An aspartate in a tight loop between two strands marked one edge of the binding site on the target, the oxoglutarate dehydrogenase inhibitor from Tetrasphaera australiensis. The starting design, a 93-residue minibinder, met this acidic region with arginines, while one of its strands and a helix covered neighbouring surface. All structures and binding effects described here were computed rather than measured, and they may be mistaken.

Target sequence: MAPADRPWLEIDGDRYPLIGPTTVLGRDTGASIILDDANISRRHCEIRVTADGPHLVARIKDLGSTNGTWVNGGRADSLLLKTGDRITIGQTALIFHAGRR

Starting binder sequence: RETVRFDLAGFRVSARPPRRAPDRGTVTARIYPRGEDVSLFRDFADLYDDDGRPLTVAEALERMARRIETDPELRAAAVARLRAYRRELRASQ

Backbone model:
């Protein structure tokens, strides 16, 4: 399966596929994707990818972050993501893409 | 874009700046032989050396690559992402 067929994050113009069922975003080396941003918690939020019939769906969940997880300008505790959603954690912005499959 | 290539736990990988905001160095790993332009691991390059002198993007990427190769925590994180991606590719075949 090509990366564009899976859900992925766009960070500063690059594509980061969401590999496996859980992707942790954080400042610490224990995170799946490490973001060197002082306003991001060590384990800030996670994105879980699950199957919904023929489609993969993604849910973002805040992991008790200090500064919150923001989606399209609104603070989120847990939220189903759709293509084009803008996620902001600390000073870092990410764009979610559901992919084609 | 500037690209630094190195080997990490049997993977051929590249480090390069992001497509946007290129003044921030980012390690971007490419998994061969598929030739896909995807990023599996991210870390930031320092743009200054230990004496406070500015580094070129290429020099910063070289320093970042060496840090990933030698820092146990960073190395483990990068290798885990590469192995997970390889598993996903094999499962999709």
């Amino acid at each position: 399966m090509a990366p564009a067929d899976r859900p992925w994050l766009e960070i500063d113009g690059d594509r980061y596929p969401l590999i496996g069922p859980t992707t942790v975003l954080g400042r610490d080396t224990g995170a799946s994707i490490i973001l060197d941003d002082a306003n991001i918690s060590r384990r800030h939020c996670e994105i879980r990818v699950t199957a919904d019939g023929p489609h993969l769906v993604a849910r973002i969940k805040d992991l008790g972050s200090t500064n919150g997880t923001w989606v399209n300008g609104g603070r989120a505790d847990s939220l189903l993501l759709k293509t084009g959603d803008r996620i902001t954690i600390g000073q870092t912005a990410l764009i979610f893409h559901a992919g084609r499959r | 874009r500037e690209t630094v290539r190195f080997d990490l736990a049997g993977f051929r990988v590249s480090a390069r700046p992001p497509r946007r905001a290129p003044d921030r160095g980012t390690v971007t790993a490419r998994i061969y032989p598929r030739g896909e332009d995807v990023s599996l691991f991210r870390d930031f390059a320092d743009l200054y050396d230990d004496d406070g002198r500015p580094l070129t993007v290429a020099e910063a990427l070289e320093r970042m690559a060496r840090r990933i190769e030698t820092d146990p925590e960073l190395r483990a994180a990068a290798v885990a992402r590469l192995r997970a991606y390889r598993r996903e590719l094999r499962a999709s075949q």

At each step, a script made a pair of mutations in the parent sequence, meaning the best design up to that point, and the variant was compared with that parent. Residues belong to the binder unless identified as the target's.

## Step 1: positions 15 and 39

A15->L/S39->A made predicted binding much weaker, and no reliable complex was modelled. Strand residue A15 had made no lasting target contact. Loop residue S39 had formed a main-chain hydrogen bond with target R15 and rested against target Y16. Alanine can make the same backbone bond, so these contacts did not explain the result.

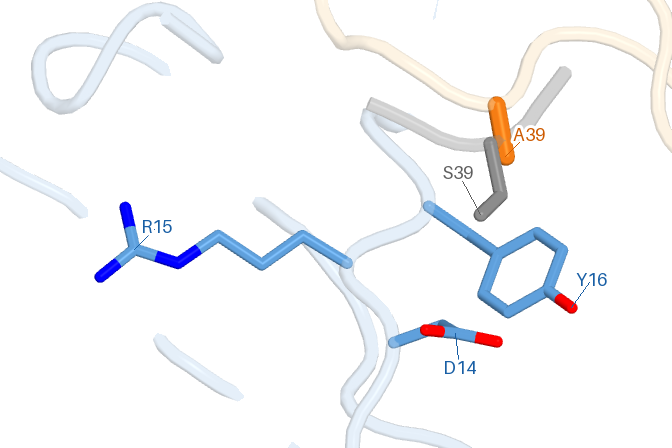
S39->A beside target D14, R15 and Y16, with the old side chain gray, the new one orange and target residues blue. In every panel, a dashed line is a polar contact in that particular model; a bond that most other predictions lack is treated as absent in the text.

## Step 2: positions 20 and 73

The R20->D/E73->R variant was predicted to bind far worse and had no dependable pose. Loop residue R20 had formed a salt bridge with target E10 and a backbone hydrogen bond with target D12. Aspartate would plausibly be repelled by both, although the accompanying change at helix residue E73, which only grazed target T29, was not tested separately.

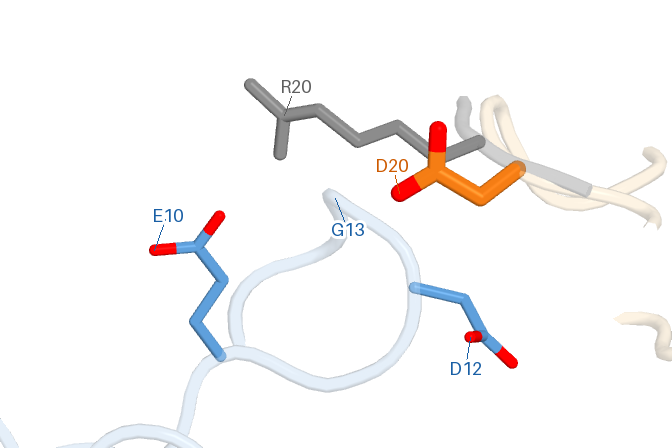
R20->D overlaid on the parent pose, near target E10, D12 and G13.

## Step 3: positions 17 and 33

With P17->V/P33->F, predicted binding fell sharply and the binder's placement became uncertain. Neither proline, the first in a loop and the second in a strand, had been in steady contact with the target. Proline restricts the backbone, so an indirect effect on binder shape was possible.

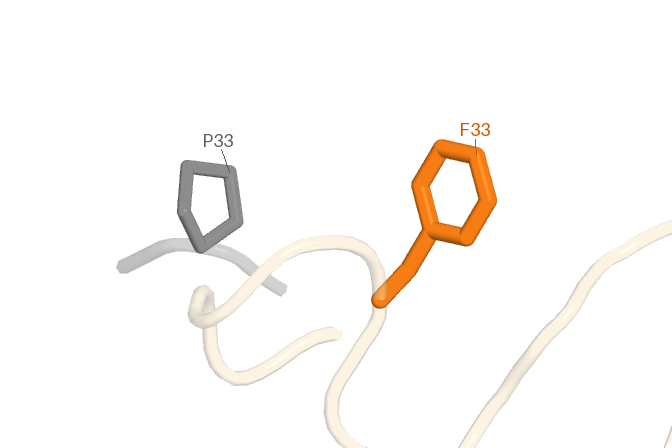
P33->F overlaid on the parent pose, with no target residue near enough to draw.

## Step 4: positions 36 and 73

Predicted binding was much weaker for E36->L/E73->D, which yielded no credible complex. Loop residue E36 had no persistent target partner, and position 73 kept its negative charge on a shorter side chain. The parent's contacts offered no clear explanation.

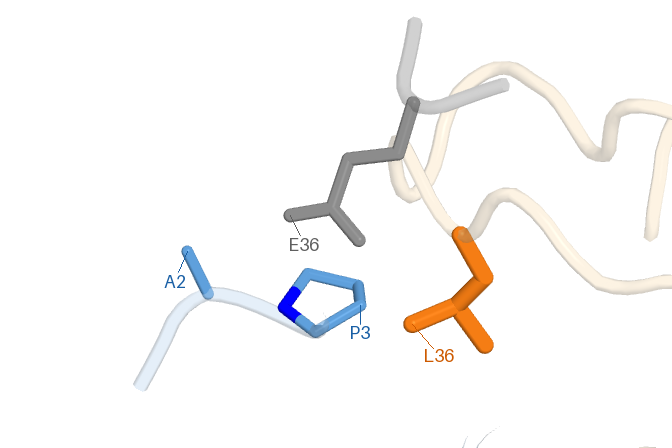
E36->L overlaid on the parent pose, near target A2 and P3.

## Step 5: positions 20 and 74

R20->W/L74->Y was predicted to bind far worse, with no well-defined pose. Tryptophan could not reproduce the salt bridge from R20 to target E10, and tyrosine added bulk where helix residue L74 had lain against target T29. Either change could have contributed.

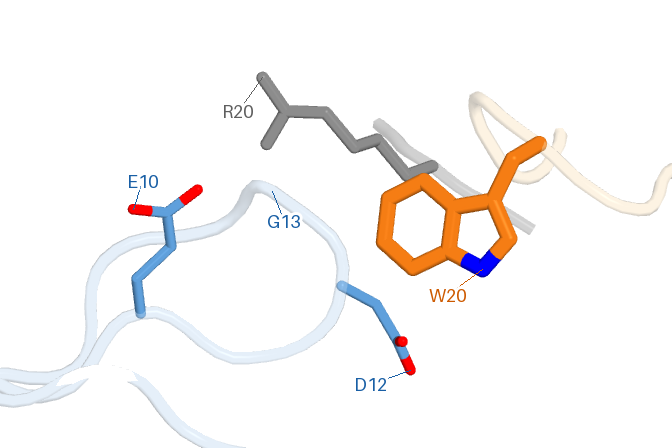
R20->W overlaid on the parent pose, near target E10, D12 and G13.

## Step 6: positions 32 and 38

Y32->F/V38->F greatly weakened predicted binding and left the complex unresolved. Strand residue Y32, which lost its hydroxyl, had no regular target contact. Loop residue V38 had sat against target P17, where a phenyl ring may have been too large.

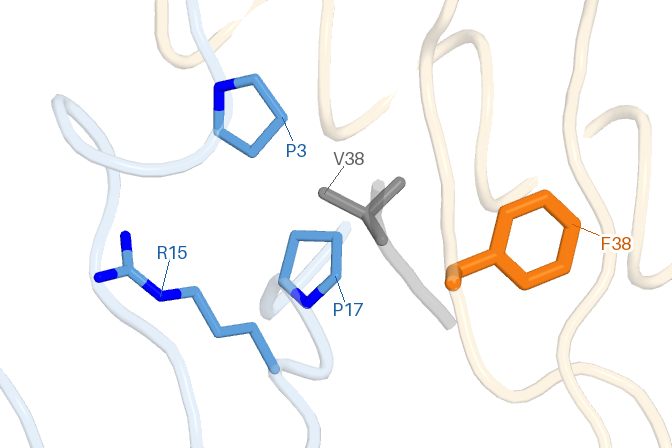
V38->F overlaid on the parent pose, near target P3, R15 and P17.

## Step 7: positions 1 and 20

For R1->F/R20->T, predicted binding was far weaker and no trustworthy pose emerged. The terminal R1 had only brushed target D14, whereas R20 had paired with target E10. Removing two positive charges beside this acidic patch probably reduced electrostatic attraction.

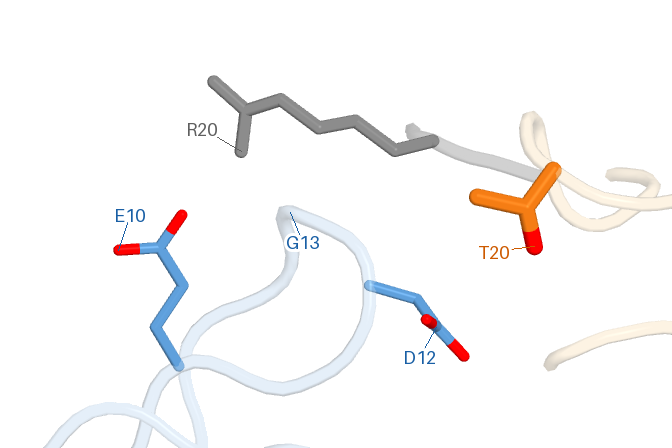
R20->T overlaid on the parent pose, near target E10, D12 and G13.

## Step 8: positions 44 and 73

F44->R/E73->R was predicted to bind better and became the parent sequence. Where E73 had scarcely reached target T29, R73 packed against it, hydrogen-bonded to it and formed a salt bridge with target D28. On the strand, F44 had contacted target L35 and D36, and R44 kept only the latter.

Both arginines thus faced acidic residues, a likely source of the gain, even though P18, R19 and S92 each lost a contact. Since step 2 had also included R73, its poor result now pointed toward R20->D.

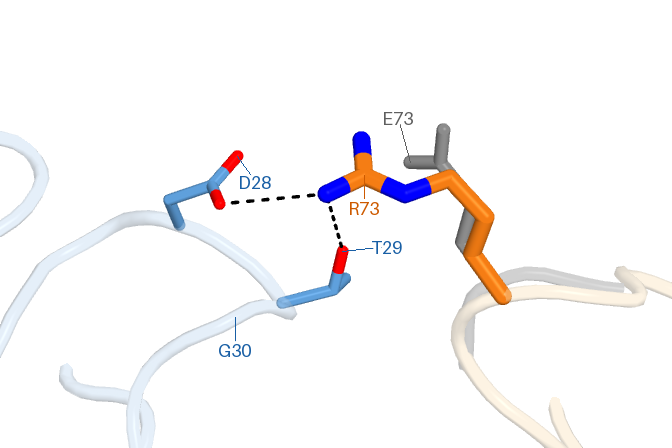
E73->R beside target D28, T29 and G30.

## Step 9: positions 26 and 89

T26->V/L89->N led to much weaker predicted binding. Strand position 26 lost its faint contact with target D36, and helix position 89 traded a marginal contact with target P3 for one with target M1. Elsewhere, R19 lost its packing on target G13 and its backbone bond to target D14, and R20 lost its backbone bond to target D12. This loosening of the arginine loop may have mattered more than the local changes.

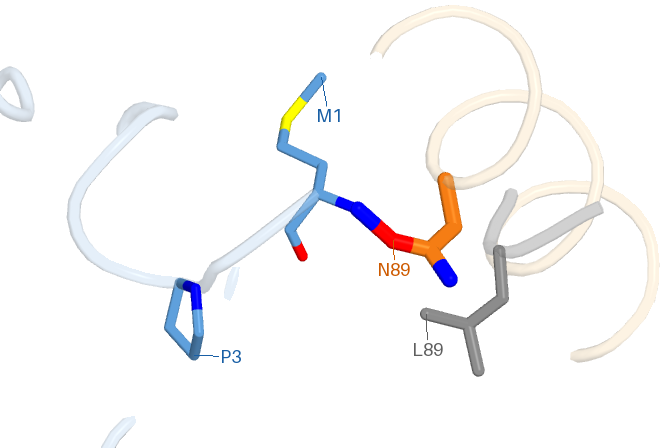
L89->N beside target M1 and P3.

## Step 10: positions 88 and 89

The helix mutations E88->W/L89->M were predicted to make binding far worse. E88 had formed a salt bridge with target R6. Tryptophan gave this up while packing against target P3, R6, P17 and I19, and M89 settled against target P3. R20 gained a salt bridge with target D12, but the loop contacts lost in step 9 disappeared again. Broader hydrophobic packing apparently did not offset the missing polar interactions.

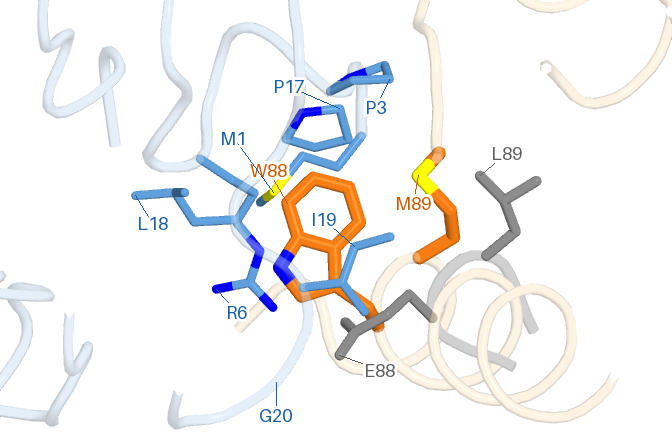
E88->W/L89->M among target M1, P3, R6, P17, L18, I19 and G20.

## Step 11: positions 30 and 92

Predicted binding was weaker with R30->N/S92->L. Strand residue R30 had formed a salt bridge with target D14, whereas asparagine hydrogen-bonded to target D14 and Y16. Near the C-terminus, L92 packed against target M1, which serine had only skimmed. R1 and Y32 also picked up interactions with target D14, but these may have been poor substitutes for the original charge pair.

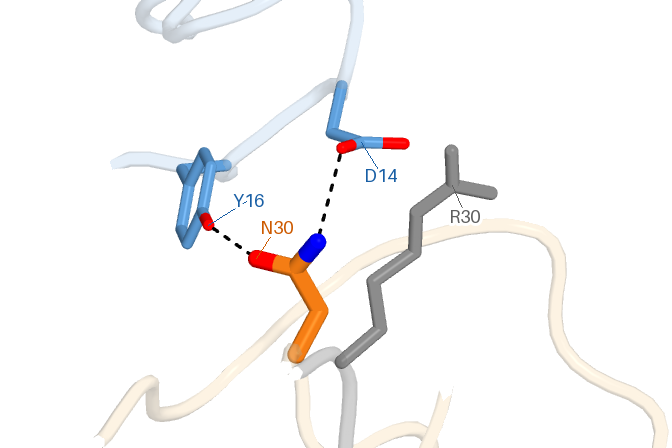
R30->N beside target D14 and Y16.

## Step 12: positions 41 and 80

F41->H/A80->R made predicted binding much stronger, and both mutations were carried into the parent sequence. Helix residue A80 had made no sustained contact, but arginine reached the backbone of target T29 and A31 and hydrogen-bonded to both. On the strand, histidine lay against target I34 as phenylalanine had, and loop residue P18 regained contact with target D12. Arginine's long reach and hydrogen-bond donors suit exposed loop carbonyls, which suggested an explanation, although neither mutation was isolated.

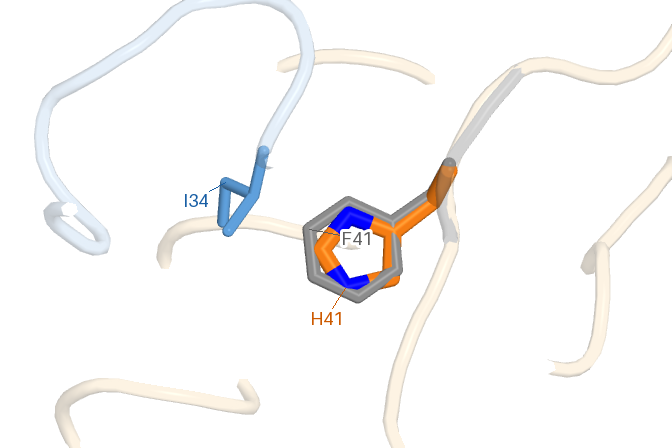
F41->H beside target I34.

## Step 13: positions 20 and 28

R20->D/T28->A was predicted to bind much worse than the new parent sequence, and its pose was unreliable. Strand residue T28 had no stable target contact. The likelier cause was charge reversal at R20, which had engaged target E10, D12 and G13.

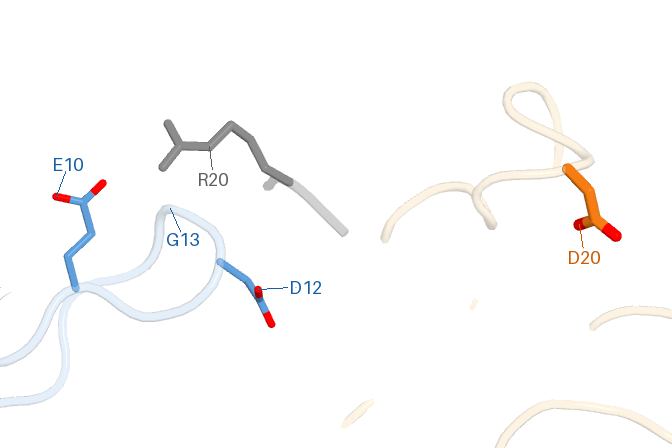
R20->D overlaid on the parent pose, near target E10, D12 and G13.

## Step 14: positions 30 and 39

After R30->F/S39->A, predicted binding was far weaker, with no convincing arrangement of the two chains. Phenylalanine could offer target D14 neither the salt bridge of R30 nor the hydrogen bond of the asparagine in step 11. Any contribution from removing the S39 hydroxyl beside target Y16 could not be separated.

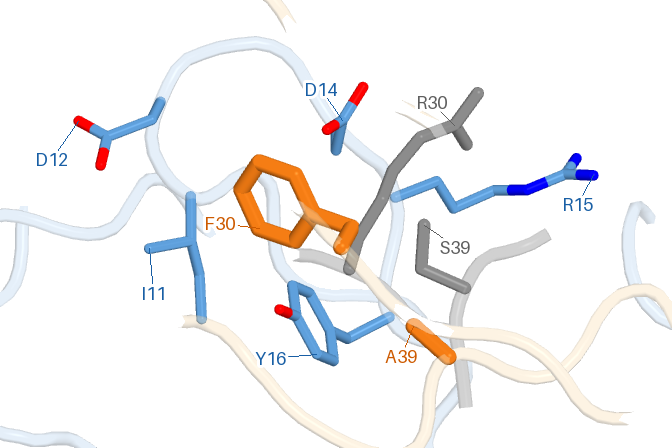
R30->F/S39->A near target I11, D12, D14, R15 and Y16.

## Step 15: positions 39 and 43

The S39->A/D43->F variant was predicted to bind worse. Alanine preserved the backbone bond to target R15 and the packing on target Y16, and strand position 43 remained out of steady contact. The arginine loop rearranged, however: P18 left target D12, and R19 lost backbone bonds to target D12 and D14, although R19 and R20 each made a new interaction with target D12. The effect therefore appeared indirect.

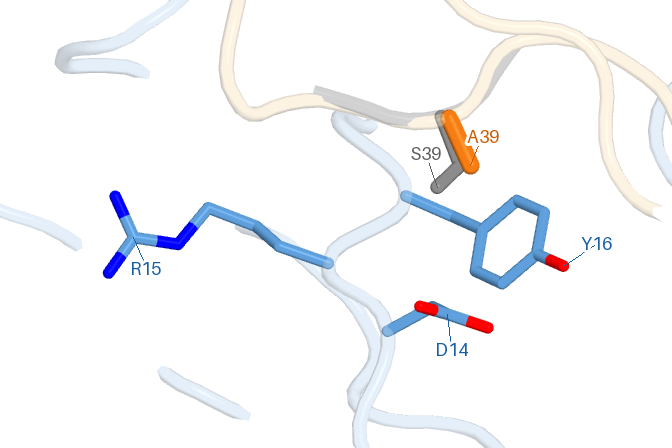
S39->A beside target D14, R15 and Y16.

## Step 16: positions 20 and 26

R20->D/T26->Y gave much weaker predicted binding and no secure pose. Tyrosine enlarged a strand residue that had no consistent target contact in this parent. Aspartate again placed a negative charge by target E10 and D12, the more probable liability.

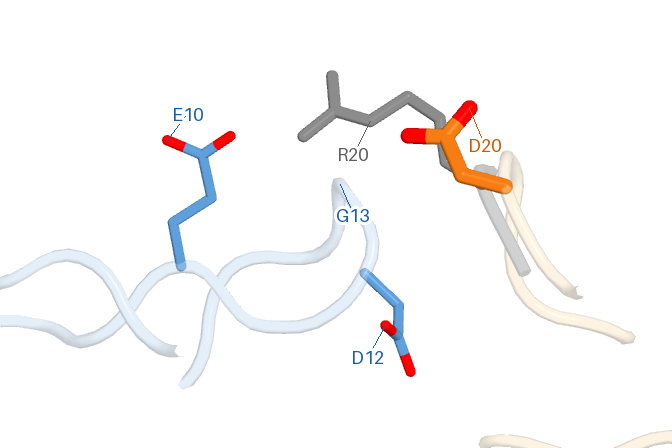
R20->D near target E10, D12 and G13.

## Step 17: positions 20 and 43

With R20->D/D43->F, the design was predicted to bind worse, though a complex was still modelled. D20 kept none of the arginine's contacts with target E10, D12 and G13. F43 packed against target I34, which D43 had not, and H41 and R42 gained hydrogen bonds to that residue's backbone. Meanwhile, R42 lost its hydrogen bond to target Y16. The closer strand contact may have partly cushioned the loss of R20.

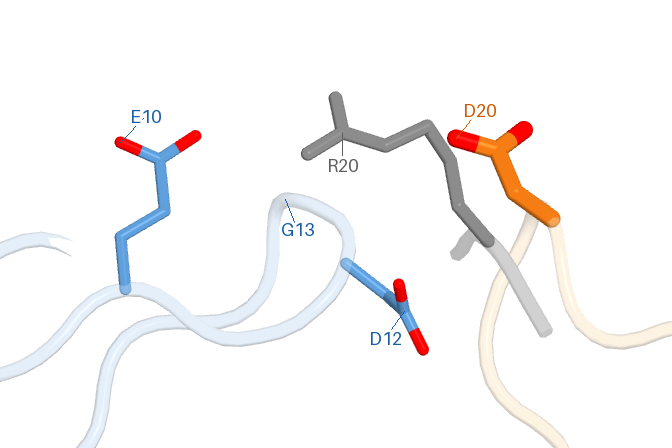
R20->D beside target E10, D12 and G13.

## Step 18: positions 85 and 89

Y85->R/L89->I sharply reduced predicted binding, and the binder could not be placed with confidence. On the helix, Y85 had covered target P3 and I19, and L89 had also rested on target P3. A charged side chain probably suited this nonpolar patch poorly, and the branching of isoleucine may have altered the fit.

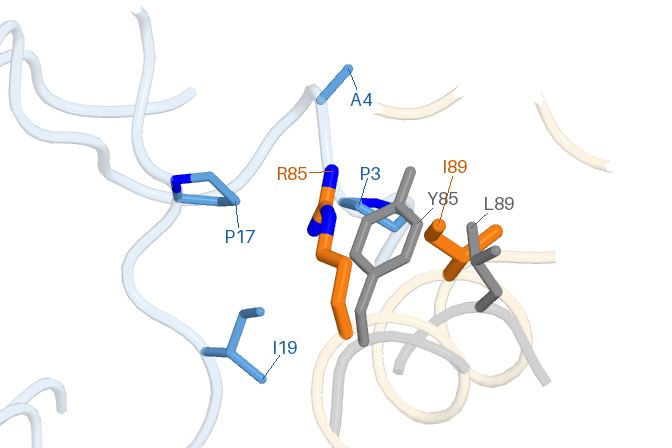
Y85->R/L89->I overlaid on the parent pose, near target P3, A4, P17 and I19.

## Step 19: positions 39 and 81

Predicted binding was far weaker for S39->E/R81->K, which had no reliable pose. Glutamate added size and charge where S39 had lain close to target R15 and Y16. Lysine kept the charge of helix residue R81 but lacked the guanidinium group, and may have been less able to hydrogen-bond to the backbone of target S32. Their separate effects remained unknown.

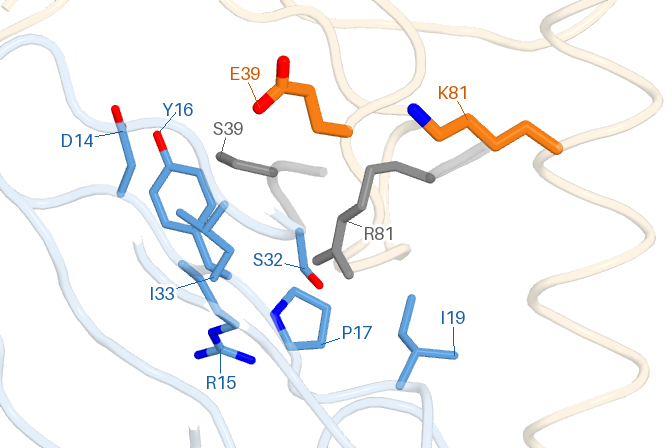
S39->E/R81->K near target D14, R15, Y16, P17, I19, S32 and I33.

## The resulting design

The best design was the one from step 12, carrying F41->H/F44->R/E73->R/A80->R. It was predicted to bind far better than the starting design, and its interface was modelled with confidence.

Final binder sequence: RETVRFDLAGFRVSARPPRRAPDRGTVTARIYPRGEDVSLHRDRADLYDDDGRPLTVAEALERMARRIETDPRLRAAAVRRLRAYRRELRASQ

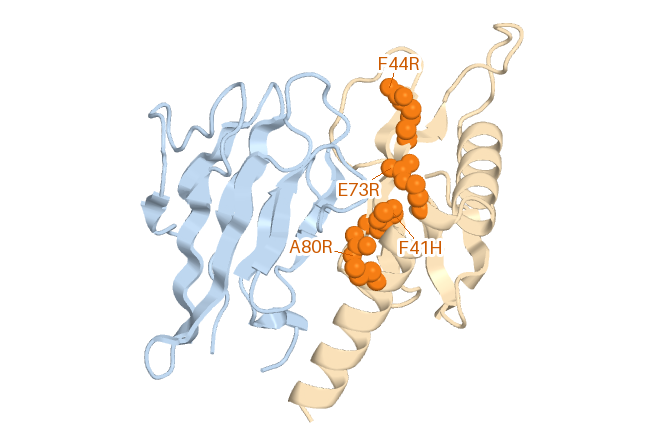
The final complex, with the target pale blue, the binder pale orange and side chains that differ from the start shown as orange spheres.

## What the predictions favored

The predictions favored arginines facing the target's acidic residues. R20 paired with target E10, R42 with target D12, and R19 and R30 with target D14, supported by backbone bonds from R19 and R20. R44 and R73 extended this pattern to target D36 and D28. Long hydrogen-bond donors also suited the adjoining target loop, where R80 and R81 reached the backbone of target T29, A31 and S32.

Elsewhere, the models favored compact residues at 38 and 39 against target R15, Y16 and P17, leucine at 40 against target P17, and a ring at 41 against target I34. Y85 and L89 covered the nonpolar patch around target P3 and I19, while E88 supplied a negative charge for target R6.

The predictions argued most consistently against replacing R20, especially with aspartate. Variants that removed R30, S39, Y85, E88 or the prolines at 17 and 33, or enlarged V38, were also predicted to bind worse, though paired mutations left individual blame uncertain. Extra hydrophobic contact was not favored when it came at the cost of a salt bridge or of backbone bonds around target D12.